Student: What surface of the target does this nanobody cover?

Tutor: It covers a helical patch, the neighbouring strands and a loop near the C-terminus of an Asp23/Gls24 family envelope stress response protein from Corynebacterium. All structures and outcomes here are computed, with no measured affinities behind them.

Student: The target sequence is: MSTQITRPASSRPDRTVADRLAARLRGIPGVAGLHPGRFGEVALLYPRHRVVGLRHTPEVLEVHLVVDLSAARPLAEVAAEVRGVVTQELADAPPHLDIVFADATGGTP

The starting nanobody, our first baseline, is: QVQLVESGGGLVQAGGSLRLSCAASGSISGIYLTGWYRQAPGKQRELVAAILRSGSTYYADSVKGRFTLSRDNAKNTVYLQMNSLKPEDTAVYYCNVSTSRDYWGQGTQVTVSS

Modelled complex:
Amino acid sequence: MSTQITRPASSRPDRTVADRLAARLRGIPGVAGLHPGRFGEVALLYPRHRVVGLRHTPEVLEVHLVVDLSAARPLAEVAAEVRGVVTQELADAPPHLDIVFADATGGTP
Amino acid sequence: QVQLVESGGGLVQAGGSLRLSCAASGSISGIYLTGWYRQAPGKQRELVAAILRSGSTYYADSVKGRFTLSRDNAKNTVYLQMNSLKPEDTAVYYCNVSTSRDYWGQGTQVTVSS
């Protein structure tokens, strides 16, 4: 006897959760910051508040980062830590996580 | 299984130019970074140039203004144009594609004589 459970669509995280997620992401070695997108379009929006570098749909959480390439960390390791932090902070995360290393510091552009 | 194949290395006099190519034998998804590392005898491997998924580029200070990274997505190939070469650029150059795992080429020797 089995019951089919339909997963509800992921919703935007609460502001407090989003702030904590962003703060933890900035703390990962090799991350220089969160990136707002080319036009400032990458953010979670709340009344009188925004969390830069995170964009959410029911299908995808996007995490946009500035990386410090002088830190000598493989980006695969940075990405694995990002996935870990997201999993810990978001119980209701979208099924897909898109990690975007949008820009870099620690070298010459 | 995807392989990266470098070409274009060789012997060149100081002040000369070389163009390295790196071709992937298949599709690679989830790319964070594509770039070139080099390793000289007795030294640690160092990142020379990279292009991020966004199109942003990085160059080590020692090659800034002399090397240019470019990408031809239609050919699944990335290039390193190396101008004004110096004996200090002598090394084995490795292509790297970084995803959730790293892909490396076999390396191509660049030797710059004075």

Numbering is sequential along each chain, with no antibody scheme. The first round is Ser54Glu in CDR2, where the serine rests against target Ala102 and hydrogen-bonds to its backbone. What happens?

Tutor: Predicted affinity decreases sharply, and no reliable pose emerges. Glutamate is probably too long for this spot, and it brings negative charge near target Asp103.

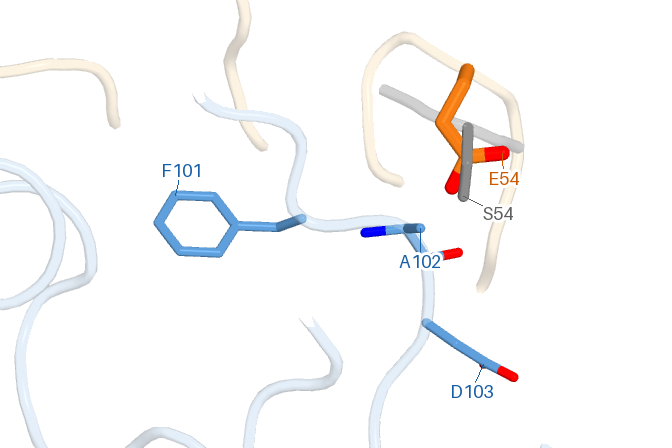
Ser54Glu overlaid on the baseline pose near target Phe101, Ala102 and Asp103, with the old side chain gray, the new one orange and target residues blue. Dashes in these pictures mark polar contacts in a single prediction; the text counts only contacts that most of the models share.

Student: What about Tyr32Ala in CDR1? The tyrosine lies against target Leu75, Ala79 and Phe101.

Tutor: That is a large predicted loss, with no trustworthy placement. A methyl group presumably leaves bare the hydrophobic patch that the ring covers.

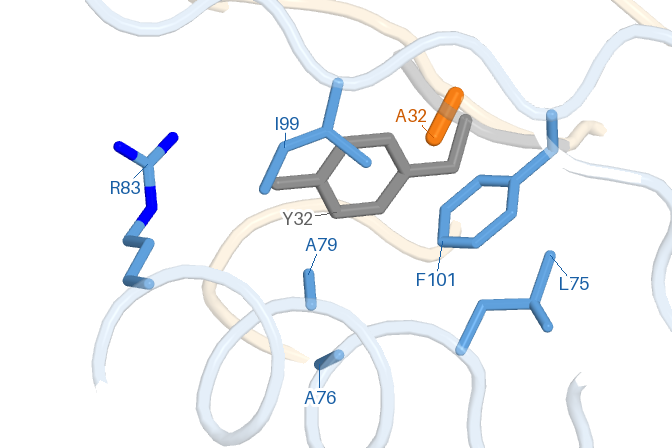
Tyr32Ala overlaid on the baseline pose, with target Leu75, Ala79 and Phe101.

Student: And Tyr59Ile, where the CDR2 tyrosine only grazes target Gly107 and Thr108?

Tutor: It comes out far behind in the prediction, and its pose is uncertain. Such faint contacts don't explain that; the tyrosine may support the nanobody's own structure.

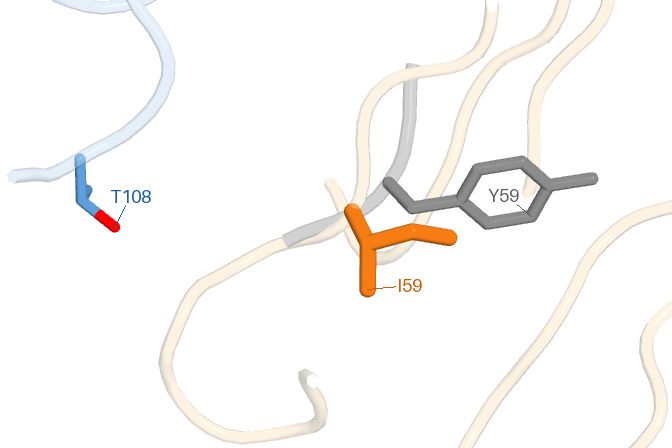
Tyr59Ile beside target Thr108.

Student: Leu33 in CDR1 sits against target Leu69 and Leu75. How does Leu33Phe fare?

Tutor: It is a much poorer predicted binder, without a dependable pose. Phenylalanine is hydrophobic too, but its broad, rigid ring may not fit against those leucines.

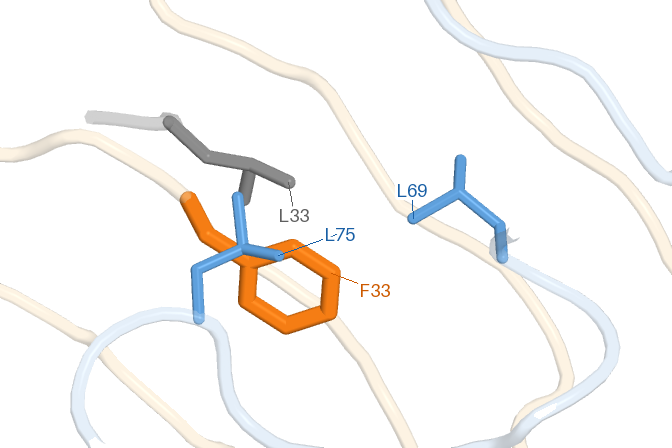
Leu33Phe with target Leu69 and Leu75.

Student: Ser56 in CDR2 hydrogen-bonds to target Asp103 and the backbone of Ala102. What does Ser56Ile do?

Tutor: It is predicted to be tolerated, about level with the baseline, which stays. Isoleucine only brushes those residues, and binder Ser54 loses its hold on Ala102. However, binder Tyr58 gains hydrogen bonds to Asp103 and the Ala104 backbone, and rests against Ala104, which may compensate.

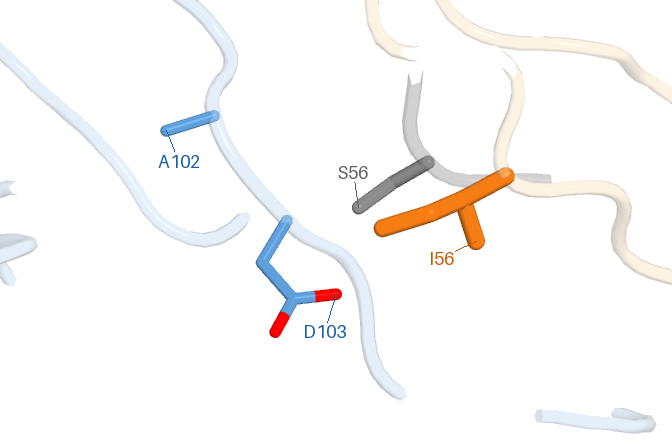
Ser56Ile with target Ala102 and Asp103.

Student: Next is Thr99Val in CDR3. The threonine has only a glancing contact with target Ala76.

Tutor: Predicted affinity falls steeply, leaving no convincing pose. Valine has nearly the same shape, so perhaps the hydroxyl helps organize the loop. The target contacts offer no explanation.

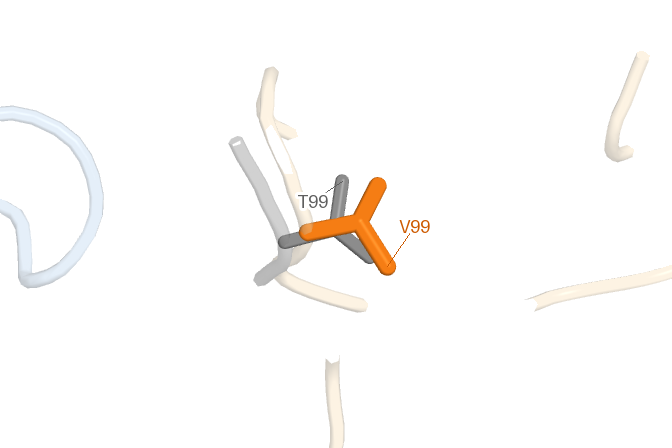
Thr99Val overlaid on the baseline pose, with no target residue close enough to draw.

Student: Tyr58 in CDR2 lies along target Leu69, Gly106 and Gly107. What about Tyr58Leu?

Tutor: The replacement is predicted to be very damaging, and the complex cannot be placed reliably. Glycines leave backbone exposed, and a flat ring probably covers it better than a shorter, branched side chain.

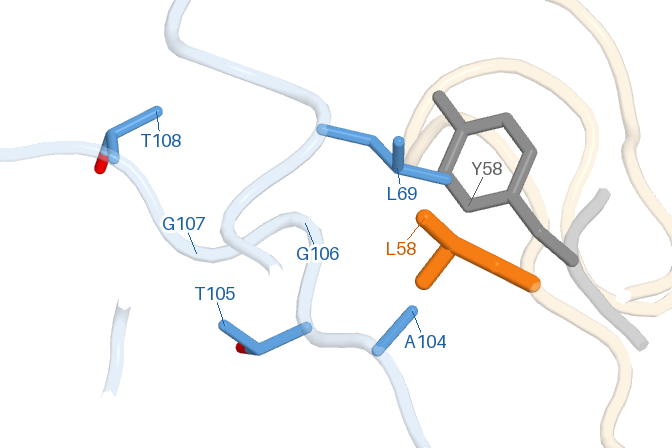
Tyr58Leu with target Leu69 and the stretch from Ala104 to Thr108.

Student: And Ser98Asn in CDR3, where the serine just skims target Leu75 and Ala76?

Tutor: It brings a large predicted loss and an unresolved pose. There may be little room for a bigger polar group beside that helix, though the light contacts don't establish this.

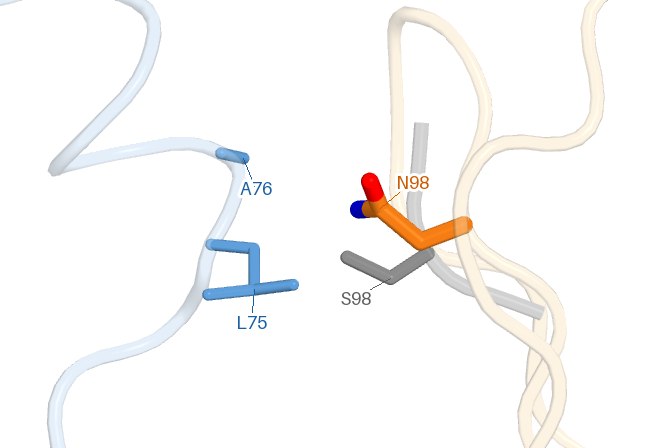
Ser98Asn overlaid on the baseline pose, with target Leu75 and Ala76.

Student: Binder Ser100, also in CDR3, lightly touches target Ala76. How does Ser100Val do?

Tutor: It comes out behind in the prediction, with no secure pose. A branched, nonpolar side chain may be poorly suited to a site near the charged target Arg83.

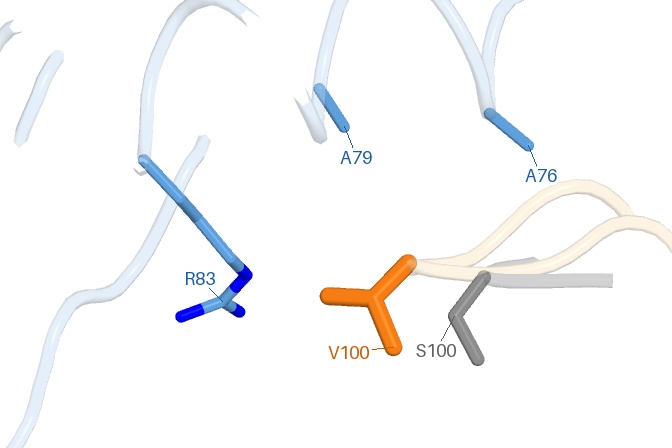
Ser100Val with target Ala76, Ala79 and Arg83.

Student: Arg53 in CDR2 forms a salt bridge with target Asp98. What happens with Arg53Ser?

Tutor: Predicted affinity decreases, and the placement becomes uncertain. Serine has neither the charge nor the reach for that bridge, which is the likely cause.

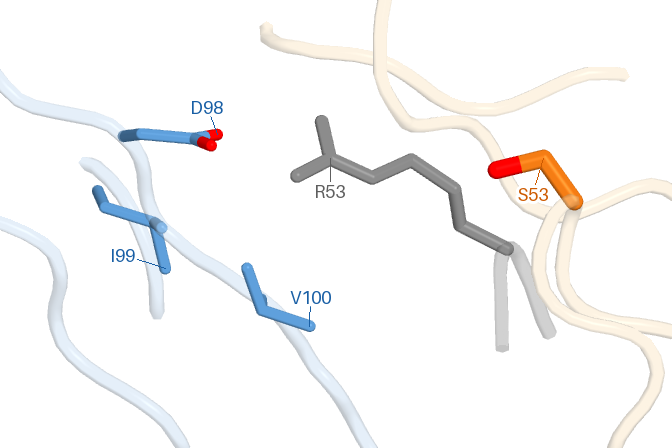
Arg53Ser overlaid on the baseline pose, with target Asp98, Ile99 and Val100.

Student: And Arg53Gly, replacing the same partner of Asp98?

Tutor: That is a far poorer predicted binder, again lacking a reliable pose. Glycine also gives up the bridge, and its flexibility may loosen CDR2, which could explain the larger loss.

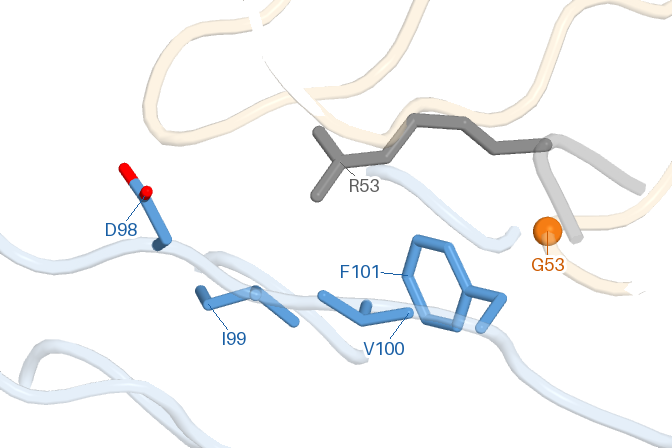
Arg53Gly with the target strand from Asp98 to Phe101.

Student: What about Ser100Glu, at the CDR3 serine that grazes target Ala76?

Tutor: It is predicted to be advantageous and becomes the baseline. Glutamate forms a salt bridge with target Arg83, while framework Lys64 loses contact with target Thr108. Length and negative charge, both missing from serine and valine, probably account for the gain.

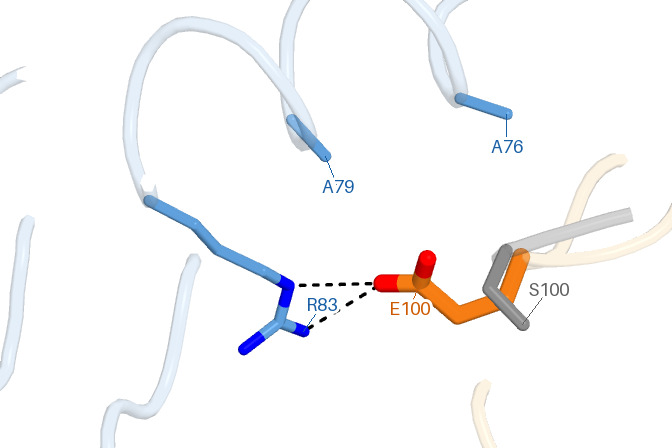
Ser100Glu with target Ala76, Ala79 and Arg83.

Student: With Glu100 in place, what does Leu33Met do? The leucine still contacts target Leu69 and Leu75.

Tutor: Predicted affinity increases, so the baseline now carries both replacements. Methionine keeps those partners, and binder Leu52 gains contact with target Ala104. A flexible, unbranched chain may settle against the leucines more easily than leucine or phenylalanine can.

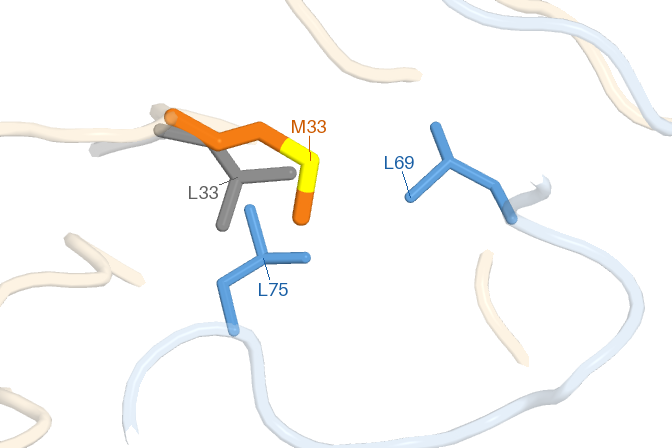
Leu33Met with target Leu69 and Leu75.

Student: The next round is Glu100Ser, at the residue bridging to target Arg83, with Met33 retained.

Tutor: That is a predicted loss, so glutamate stays. Serine returns to skimming target Ala76, which supports the idea that the salt bridge helps with either leucine or methionine at position 33.

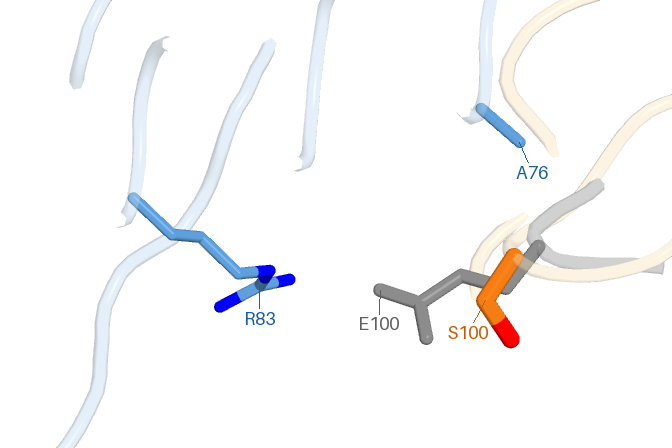
Glu100Ser with target Ala76 and Arg83.

Student: And Tyr32Met, where the ring covers target Leu75, Ala79 and Phe101?

Tutor: It comes out far behind the baseline in the prediction. Methionine reaches the same residues, though binder Tyr58 loses contact with target Gly106. Together with the alanine result, this suggests that the patch needs tyrosine's broad shape as well as its hydrophobicity.

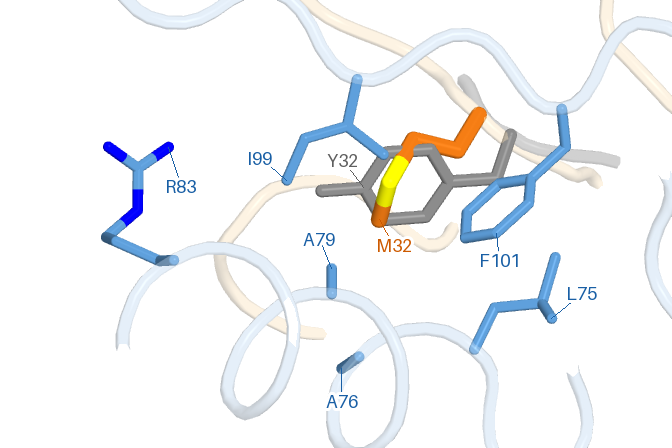
Tyr32Met with target Leu75, Ala79 and Phe101.

Student: Leu52 in CDR2 rests against target Asp103 and Ala104. How does Leu52Tyr fare?

Tutor: It is predicted to be severely damaging, and no credible pose results. The larger ring probably crowds the target strand.

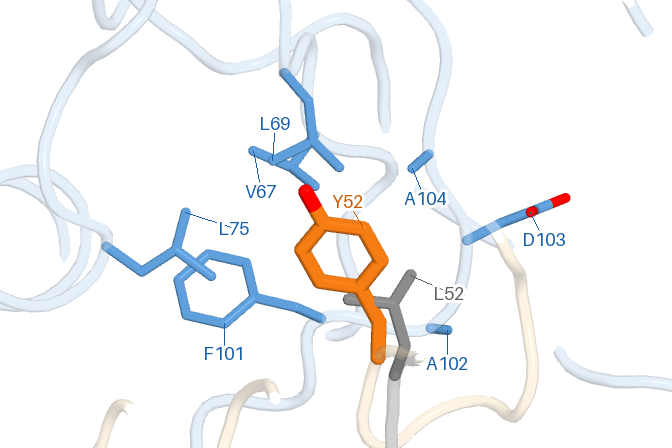
Leu52Tyr overlaid on the baseline pose, with target Leu69, Leu75 and Phe101 to Ala104.

Student: Which design is best overall?

Tutor: The one with Leu33Met and Ser100Glu. It is a much better predicted binder than the start, although its modelled interface is only moderately confident.

Its sequence is: QVQLVESGGGLVQAGGSLRLSCAASGSISGIYMTGWYRQAPGKQRELVAAILRSGSTYYADSVKGRFTLSRDNAKNTVYLQMNSLKPEDTAVYYCNVSTERDYWGQGTQVTVSS

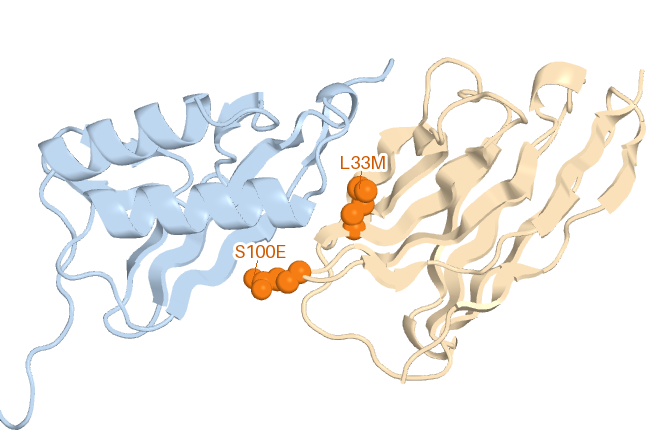
The final complex, with the target pale blue, the nanobody pale orange and the replaced side chains, Met33 and Glu100, as orange spheres.

Student: So what does this target want from a binder?

Tutor: The predictions favor a hydrophobic core with well-fitted shapes. Binder Tyr32 spreads its ring over target Leu75, Ala79 and Phe101, and flexible Met33 meets Leu69 and Leu75. Binder Tyr58 lies along target Leu69, Gly106 and Gly107, while compact Leu52 fits against Asp103 and Ala104.

Around that core they favor long, complementary charged side chains, with binder Arg53 facing target Asp98 and binder Glu100 facing target Arg83. Small, polar Ser54 suits the backbone of target Ala102, whereas binder position 56 accepts serine or isoleucine.

On the binder, they argue against rings at 33 or 52, giving up the rings at 32 or 58, glutamate at 54, and removing either salt bridge. They also favor keeping Tyr59, Ser98 and Thr99, where the replacements tried bring large predicted losses even though these residues hardly reach the target.